Mutating a nanobody against UPF0102 protein SULAZ_0402

Target, UPF0102 protein SULAZ_0402: MNKREKGKKNEDLAVEFLKSKGYNILQRNFYTRSGEIDIVALKDDTVVFVEVRSLSKCYFGLPQESINKTKIKKIVKAAQQFLYKYNLTGKNVRFDVVAIFQDSITHIENAFTLDYL

Starting nanobody, numbered sequentially: QVQLVESGGGSVQAGGSLRLSCAASGNTISKYNTGWFRQAPGKEREGVAALDTNDGRTYYADSVKGRFTVSLDNAKNTVYLQMNSLKPEDTALYYCAAIPPFPDVDLFSAAVYMYWGQGTQVTVSA

Here is the predicted structure of the unmutated complex.
Amino acid sequence: MNKREKGKKNEDLAVEFLKSKGYNILQRNFYTRSGEIDIVALKDDTVVFVEVRSLSKCYFGLPQESINKTKIKKIVKAAQQFLYKYNLTGKNVRFDVVAIFQDSITHIENAFTLDYL
Amino acid sequence: QVQLVESGGGSVQAGGSLRLSCAASGNTISKYNTGWFRQAPGKEREGVAALDTNDGRTYYADSVKGRFTVSLDNAKNTVYLQMNSLKPEDTALYYCAAIPPFPDVDLFSAAVYMYWGQGTQVTVSA
């Protein structure tokens, strides 16, 4: 399985996992010139921006790979553009990570905040 | 922001017709996806019909397909639900709702809709 096929498989797994937990998908693969969002979802009136990651190792419930600051800034900038585009700037927002290792899923809620703005 | 007001509900005998209106104000309704939902006593709110503003397509629940039609009148800023061949099981409180035109949303999921009307009662007697 090449990188594109594995990335799509992992994104599909993340979407199905989120749906099973009561998330409503709004958009997949929101691209901007400044950054991108893998999944945008709605849960309990909160807009949730989700980064999907493939892990190289399985850890005991505590993923060790962190997203670097440059990537976080890009995600936050893209999220702001999404909120502006759809007039959602007054909504509660959350940034999550869905980490996948060999089809095992770890969902990290509030993985980072808007403090990087 | 968009505000929605439904009208056109009432009582009708089985086999009859009604047309519901969803009048929008505060913004242009054609900029939103719209959905019609209904809730019968003791039941959950269910999606009945939807209009996808991205491509103009309409979608219907299997229980109403062929009997109900959604349409849009841009000049009146109003979405309609034409209900024909009404059955007693169509009796419910009917709502219109609107959501920004998100590309991957389930238009029949009430949980994603952000703007709602107050509802209009439809009663179909046997």
């Amino acid at each position: 399985m090449n990188k594109r096929e594995k990335g799509k498989k992992n994104e599909d797994l993340a979407v199905e996992f989120l749906k099973s937990k009561g998330y409503n998908i709004l958009q997949r693969n929101f691209y901007t010139r400044s950054g991108e969002i893998d999944i945008v979802a709605l849960k309990d009136d909160t807009v949730v921006f989700v980064e999907v990651r493939s892990l190289s190792k399985c850890y005991f419930g505590l993923p060790q790979e962190s997203i670097n600051k440059t990537k976080i800034k890009k995600i936050v900038k893209a999220a702001q553009q999404f909120l502006y585009k759809y007039n959602l700037t007054g909504k509660n927002v959350r940034f999550d990570v869905v980490a996948i290792f060999q089809d095992s899923i770890t969902h990290i809620e509030n993985a980072f905040t808007l403090d990087y703005l | 922001q968009v505000q929605l007001v439904e009208s056109g509900g009432g009582s009708v005998q089985a086999g009859g017709s009604l047309r519901l209106s969803c009048a929008a104000s505060g913004n242009t309704i054609s900029k939103y996806n719209t959905g019609w939902f209904r809730q019968a006593p003791g039941k959950e709110r269910e999606g009945v019909a939807a209009l996808d503003t991205n491509d103009g397509r309409t979608y219907y629940a299997d229980s109403v397909k062929g009997r109900f039609t959604v349409s849009l009148d841009n000049a009146k800023n109003t979405v309609y639900l034409q209900m024909n061949s009404l059955k007693p099981e169509d009796t419910a409180l009917y709502y219109c709702a609107a959501i920004p035109p998100f590309p991957d949303v389930d238009l029949f999921s009430a949980a994603v809709y952000m703007y709602w009307g107050q509802g209009t009662q439809v009663t179909v007697s046997a």

Every gain, loss or lack of change described here, like every structure, is computed rather than measured.

1. Q: In the starting template, CDR3 residues Pro103 and Val112 rest against target Gln27 and Asn24, respectively. What does Pro103→Lys + Val112→Thr do? A: Predicted affinity is about the same, and the template stays. Lys103 adds a backbone hydrogen bond to Gln27, and Thr112 still meets Asn24. Binder Asp104 gains packing against target Arg28 while binder Met114 loses target Lys91, so the changes may cancel.

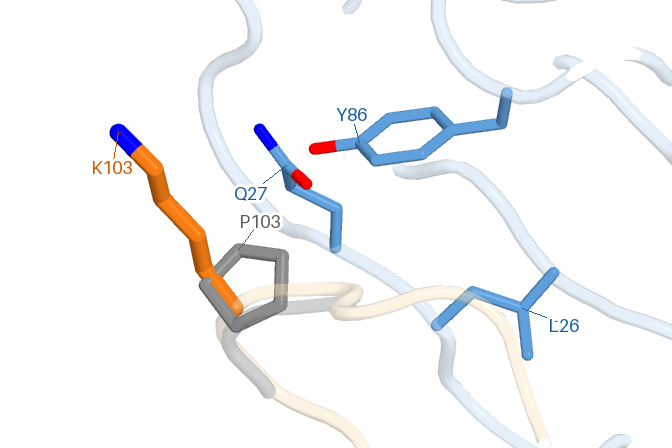
Pro103→Lys near target Leu26, Gln27 and Tyr86, with the old side chain gray, the new one orange and target residues blue. Here and below, any dashes link polar atoms that lie close in one sampled model; the text goes by what most predictions agree on, which may be fewer bonds.

2. Q: Phe102 nestles against target Leu26, Phe82, Tyr86 and Leu88. Asp104 touches target Gln27 and hydrogen-bonds to the backbones of Leu26 and Arg28. How does Phe102→Ser + Asp104→Asn fare? A: The design is predicted to bind far worse and cannot be placed reliably. Serine probably leaves the hydrophobic patch uncovered, though the lost charge may also matter.

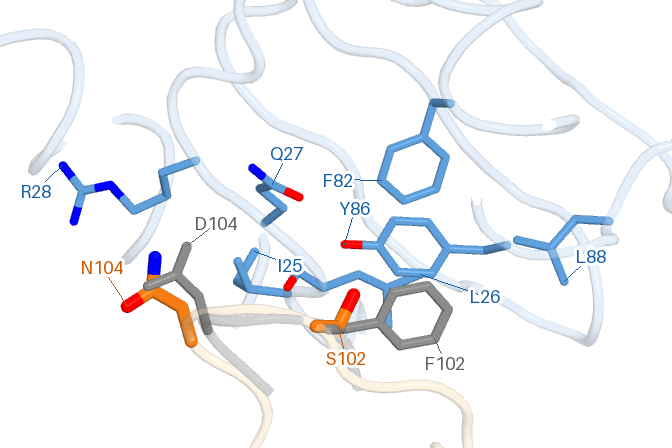
Phe102→Ser + Asp104→Asn, overlaid on the template's pose near target Leu26, Arg28, Phe82 and Tyr86.

3. Q: Thr53 in CDR2 has no stable target contact, Pro103 meets target Gln27, and Val105 grazes target Ile25 and Leu26. What follows from Thr53→Ala + Pro103→Val + Val105→Pro? A: Predicted affinity decreases sharply, leaving no dependable pose. Proline lacks a backbone NH, so at 105 it may hinder pairing with the target strand.

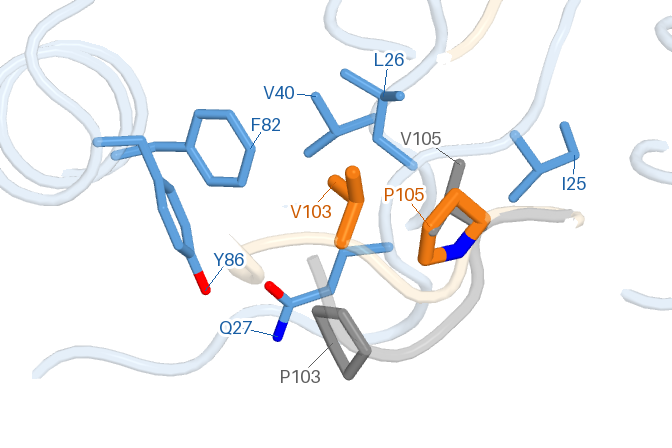
Pro103→Val + Val105→Pro, overlaid on the template's pose near target Ile25, Leu26 and Gln27.

4. Q: Pro103 and Val105 lie along that strand, while Met114 leans on target Leu88 and Lys91. What about Pro103→Asp + Val105→Ile + Met114→Ala? A: This is expected to be a much weaker binder, and its placement is uncertain. Lost methionine packing, added bulk at 105 or a new negative charge beside binder Asp104 could each contribute.

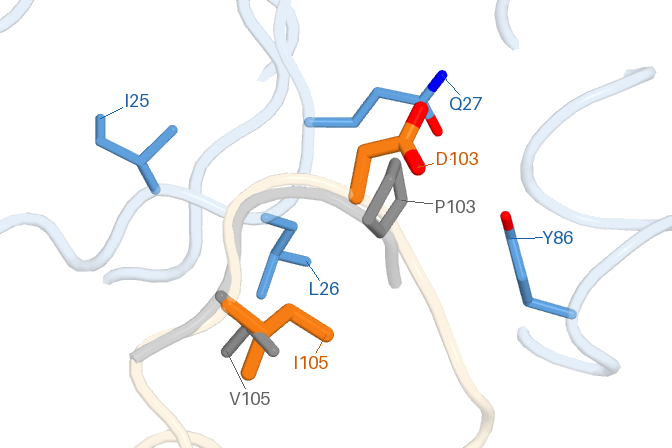
Pro103→Asp + Val105→Ile, overlaid on the template's pose near target Ile25, Leu26 and Gln27.

5. Q: Pro103 contacts target Gln27, Val105 brushes target Ile25 and Leu26, and Ala111 skims target Asn24 and Leu42. What does Pro103→Lys + Val105→Ala + Ala111→Gly bring? A: The design is predicted to bind better and becomes the template. Lys103, Ala105 and Gly111 make backbone hydrogen bonds with Gln27, Leu26 and Asn24, respectively, although binder Met114 loses target Lys91. Smaller side chains at 105 and 111 may let the loop approach the strand, but no mutation is tested alone.

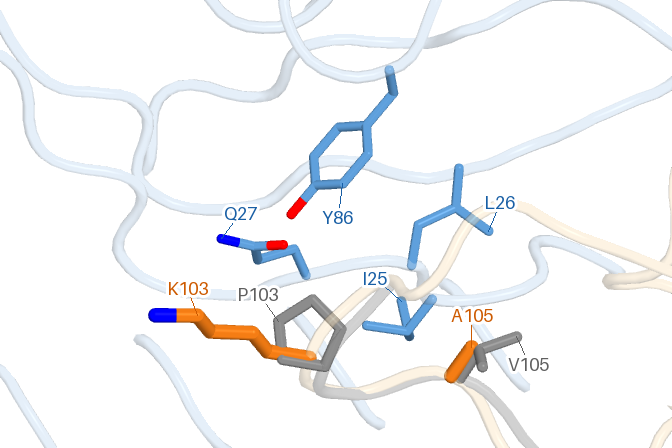
Pro103→Lys + Val105→Ala beside target Ile25, Leu26, Gln27 and Tyr86.

6. Q: Binder Asn27 in CDR1 grazes target Asn87, while Ala105 and Gly111 bond through their backbones to target Leu26 and Asn24. How does Asn27→Asp + Ala105→Leu + Gly111→Leu compare? A: Predicted affinity decreases greatly, and no trustworthy pose emerges. The leucines plausibly crowd places where the backbone needs to come close.

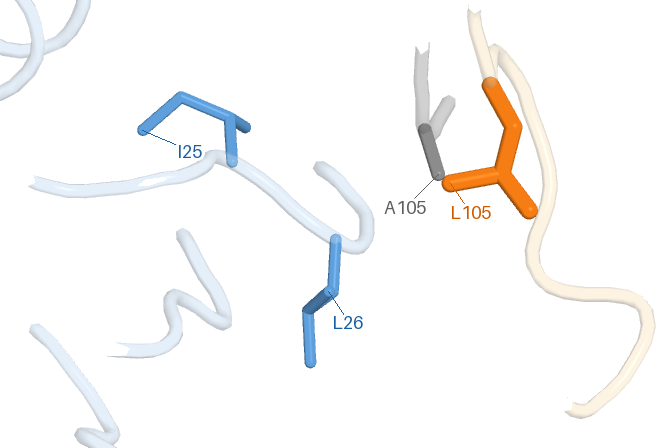
Ala105→Leu beside target Ile25 and Leu26.

7. Q: Asn54 in CDR2 has no lasting target contact, and Ser109 only just reaches target Asn24 in this template. What is the effect of Asn54→Asp + Ser109→Asn? A: Predicted affinity increases, and both mutations enter the template. Asn109 hydrogen-bonds to Asn24, perhaps because its amide reaches farther than serine's hydroxyl. Asp54 finds no steady partner, though an effect of its charge cannot be excluded.

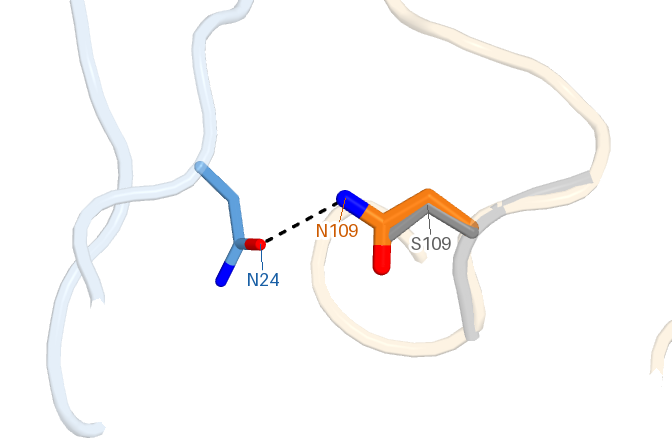
Ser109→Asn beside target Asn24.

8. Q: Pro101 sits against target Tyr86, Asp104 engages target Leu26 through Arg28, and Tyr115 brushes target Asn87 and Leu88. What happens with Pro101→Ala + Asp104→Asn + Tyr115→Lys? A: The design is predicted to bind much worse, with its position unresolved. A more flexible loop or the loss of aspartate's charge might be responsible.

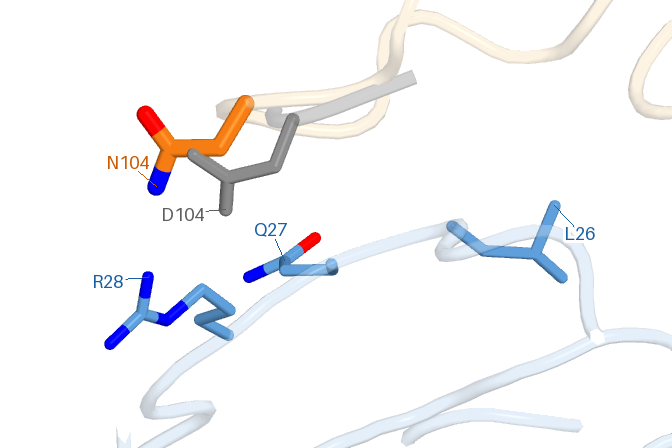
Asp104→Asn beside target Leu26, Gln27 and Arg28.

9. Q: Phe102 covers the target's hydrophobic patch, Asp104 holds its strand, and Asn109 bonds to target Asn24. Where does Phe102→Tyr + Asp104→Thr + Asn109→Gln lead? A: A far weaker binder is expected. Tyr102 and Gln109 keep the same partners. Thr104 still bonds to target Arg28's backbone but loses the bond with Leu26 and the packing against Gln27 and Arg28. That suggests a cost at 104, although burying tyrosine's hydroxyl could also hurt.

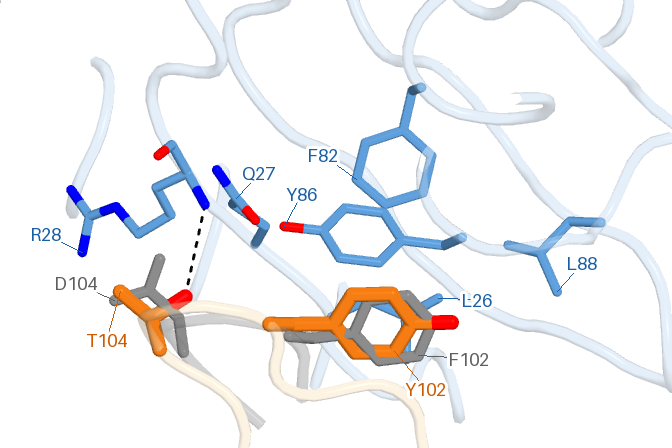
Phe102→Tyr + Asp104→Thr among target Leu26, Gln27, Arg28, Phe82 and Tyr86.

10. Q: Asp104 and Ala105 pair with the backbone of target Leu26, and Met114 now lies against target Leu42 and Leu88. What does Asp104→Tyr + Ala105→Trp + Met114→Leu do? A: Predicted affinity decreases steeply. There is no reliable pose to inspect, but adjacent large rings probably obstruct the backbone pairing.

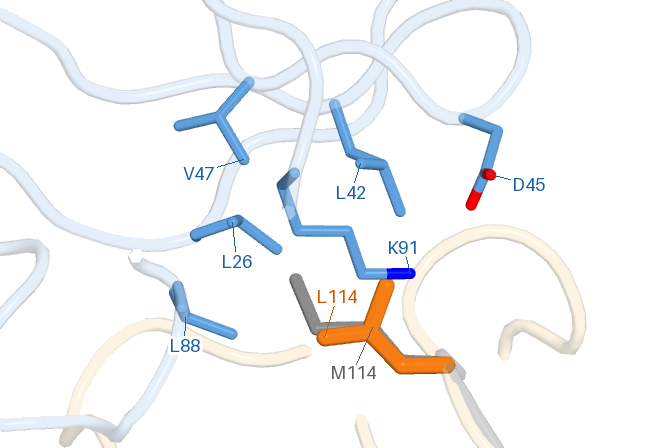
Met114→Leu, overlaid on the template's pose near target Leu42, Leu88 and Lys91.

11. Q: Asn109 and Gly111 hydrogen-bond to target Asn24, and Val112 touches target Asn24 and Leu26. How does Asn109→Ser + Gly111→Ala + Val112→Gln turn out? A: It is predicted to bind far worse. Ser109 and Ala111 make only glancing contact, and Gln112 keeps Asn24 but leaves Leu26. The lost hydrogen bonds and nonpolar packing likely loosen this end of the loop.

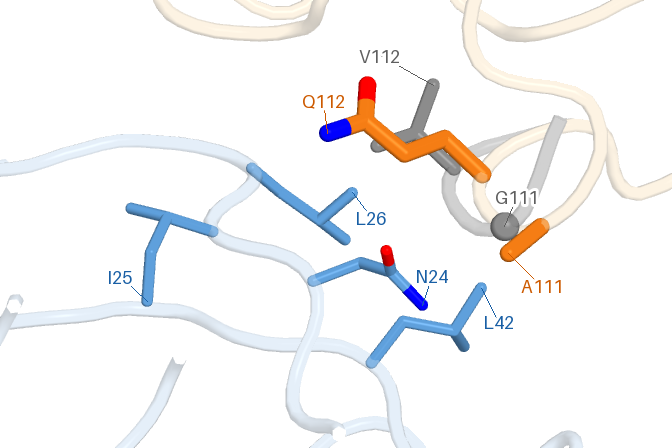
Gly111→Ala + Val112→Gln near target Asn24, Leu26 and Leu42.

12. Q: Val112 rests on target Asn24 and Leu26, and Met114 on target Leu42 and Leu88. What comes of Val112→Thr + Met114→Leu? A: The design is expected to be a weaker binder. Thr112 retains only Asn24, and Leu114 only Leu42. A more polar side chain at 112 and a shorter reach at 114 may thin the hydrophobic contact.

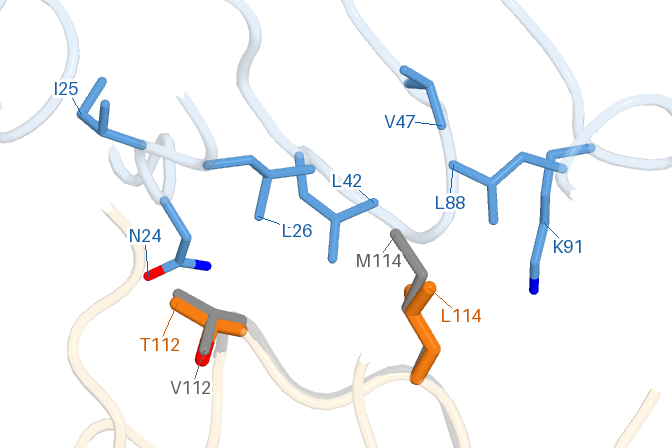
Val112→Thr + Met114→Leu near target Asn24, Leu26, Leu42 and Leu88.

13. Q: Phe102 meets target Leu26, Phe82, Tyr86 and Leu88, while Asn109 bonds to target Asn24. What about Phe102→Trp + Asn109→Arg? A: Predicted affinity decreases by a wide margin. Trp102 keeps the patch, but Arg109 touches Asn24 without a hydrogen bond. Binder Pro101 loses target Tyr86 and binder Lys103 loses target Gln27, suggesting that the larger ring displaces its neighbors.

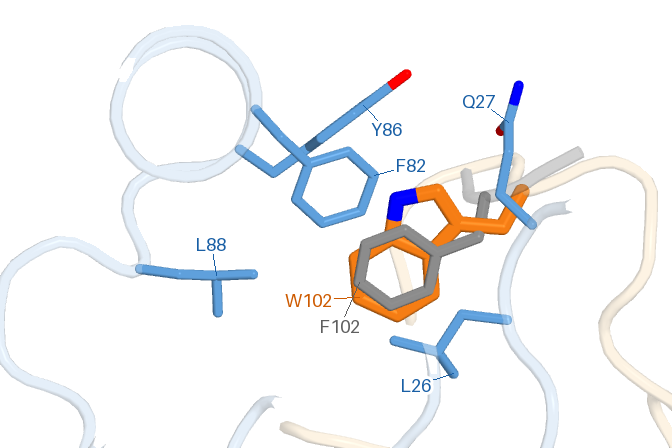
Phe102→Trp among target Leu26, Gln27, Phe82, Tyr86 and Leu88.

14. Q: Binder Asn27 skims target Asn87, Gly111 bonds to target Asn24, and Val112 contacts target Asn24 and Leu26. How does Asn27→Leu + Gly111→Phe + Val112→Phe fare? A: Much worse binding is predicted, with no convincing placement. There is probably too little room for aromatic rings beside Asn24.

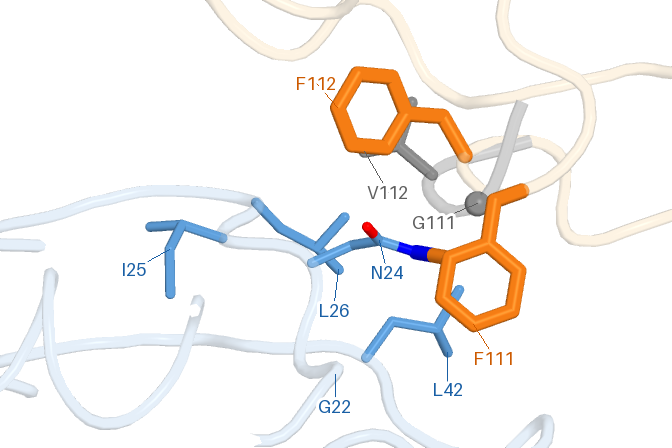
Gly111→Phe + Val112→Phe near target Gly22, Asn24, Leu26 and Leu42.

15. Q: Ile99 has no stable target contact, Val112 meets target Asn24 and Leu26, and Met114 meets target Leu42 and Leu88. What does Ile99→Arg + Val112→Thr + Met114→Leu give? A: This is expected to be a stronger binder and becomes the template. Thr112 lies against Leu26, Leu114 merely grazes Leu42 and Leu88, and binder Lys103 loses its hydrogen bond to target Gln27. Only Arg99 separates this from design 12, so it accounts for the gain in this context. It has no steady target partner, however, and the contacts do not explain the result.

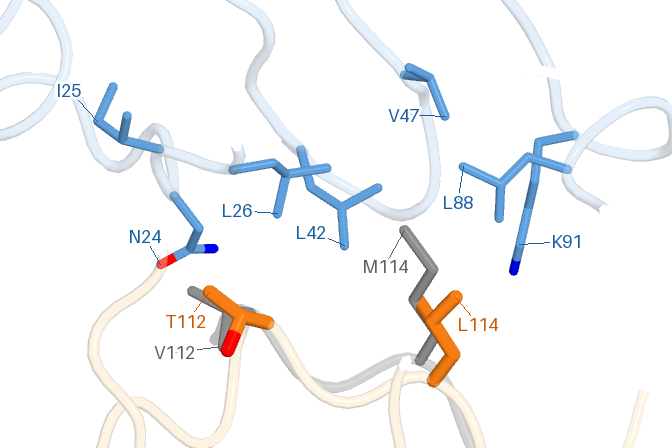
Val112→Thr + Met114→Leu beside target Asn24, Leu26, Leu42 and Leu88.

16. Q: Phe102 still occupies the hydrophobic patch, and Asp104 runs along target Leu26, Gln27 and Arg28. What follows from Phe102→Tyr + Asp104→Asn? A: Predicted affinity decreases sharply, and the pose shifts. Tyr102 moves to target Ile25 and Arg28, Asn104 has no stable contact, and binder Ala105 and Asn109 lose their hydrogen bonds. The binder's N-terminus and CDR1 find new contacts around target Lys85 and Asn87. An added hydroxyl, a lost charge or both seem enough to dislodge the loop.

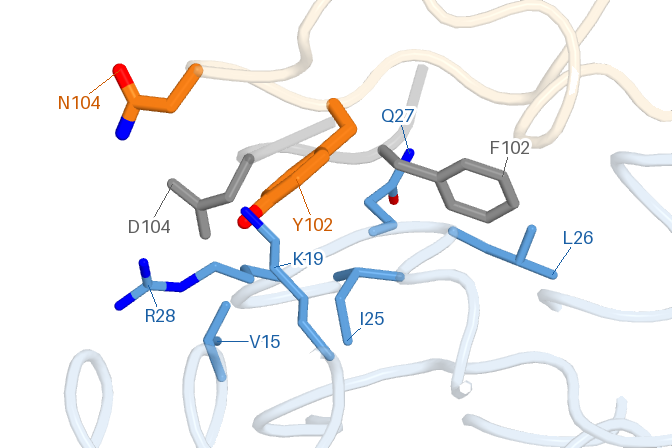
Phe102→Tyr + Asp104→Asn near target Ile25 through Arg28, with the template overlaid on the new pose.

17. Q: Pro101 leans on target Tyr86, Lys103 pairs with target Leu26's backbone and touches Gln27, and Leu114 brushes target Leu42 and Leu88. What does Pro101→Val + Lys103→Arg + Leu114→Phe do? A: The design is predicted to bind far worse. Phe114 settles against Leu42 and Leu88, and Arg103 bonds to the backbones of target Arg28 and Asn29. Yet Arg103 lacks the Leu26 pairing and Val101 scarcely reaches Tyr86, losses that may outweigh the additions.

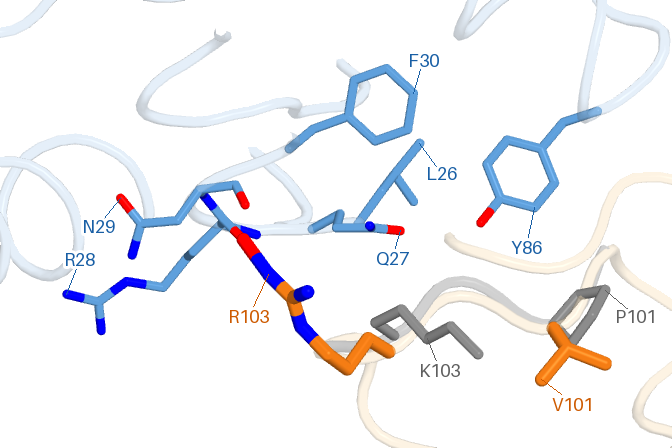
Pro101→Val + Lys103→Arg near target Leu26, Arg28, Asn29 and Tyr86.

18. Q: Pro100 rests on target Tyr86, Phe102 covers the patch, and Ala105 pairs with target Leu26. How does Pro100→Leu + Phe102→Trp + Ala105→Tyr compare? A: It is expected to be a much weaker binder, and no pose is well supported. Extra bulk and lost proline rigidity probably spoil the loop's fit.

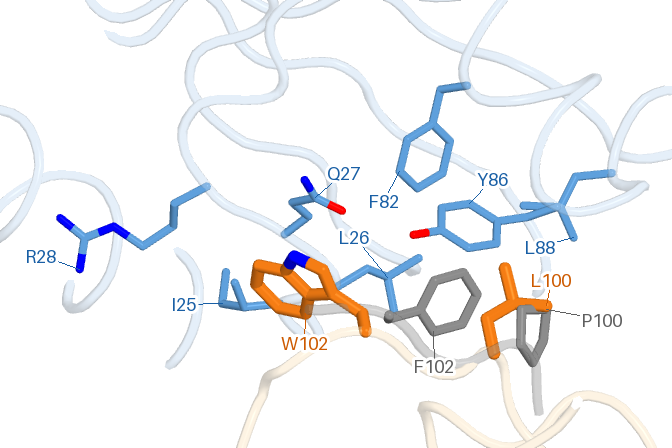
Pro100→Leu + Phe102→Trp, overlaid on the template's pose near target Leu26, Phe82, Tyr86 and Leu88.

Design 15 is the best overall and is predicted to bind far better than the start. It carries Asn54→Asp + Ile99→Arg + Pro103→Lys + Val105→Ala + Ser109→Asn + Ala111→Gly + Val112→Thr + Met114→Leu.

Final nanobody: QVQLVESGGGSVQAGGSLRLSCAASGNTISKYNTGWFRQAPGKEREGVAALDTDDGRTYYADSVKGRFTVSLDNAKNTVYLQMNSLKPEDTALYYCAARPPFKDADLFNAGTYLYWGQGTQVTVSA

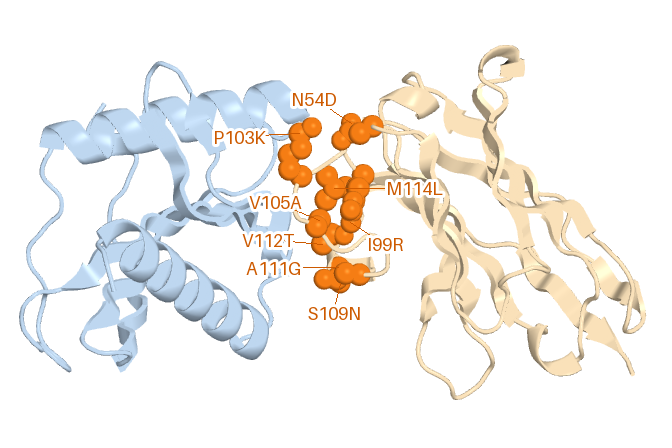
The final complex, with the target pale blue, the binder pale orange and side chains that differ from the start as orange spheres.

The predictions favor a CDR3 that covers the target's hydrophobic patch and pairs closely with the neighboring strand. Binder Pro100 and Pro101 supply rigid rings against the target's helical Tyr86, while Phe102 lays a nonpolar aromatic ring across target Leu26, Phe82, Tyr86 and Leu88. Binder Lys103, Asp104 and Ala105 bond through their backbones to target Leu26, with aspartate favored at 104 and a small side chain at 105. Farther along the binder, they favor a short amide at 109 facing target Asn24, glycine at 111 and a compact valine or threonine at 112. Arg99 helps for reasons that remain unclear.

Designs with bulky residues at 105 or 111, or with Pro100, Pro101, Phe102 or Asp104 replaced, are all predicted to bind far worse. Those mutations always come with others, so their individual costs are uncertain, but the predictions favor avoiding them.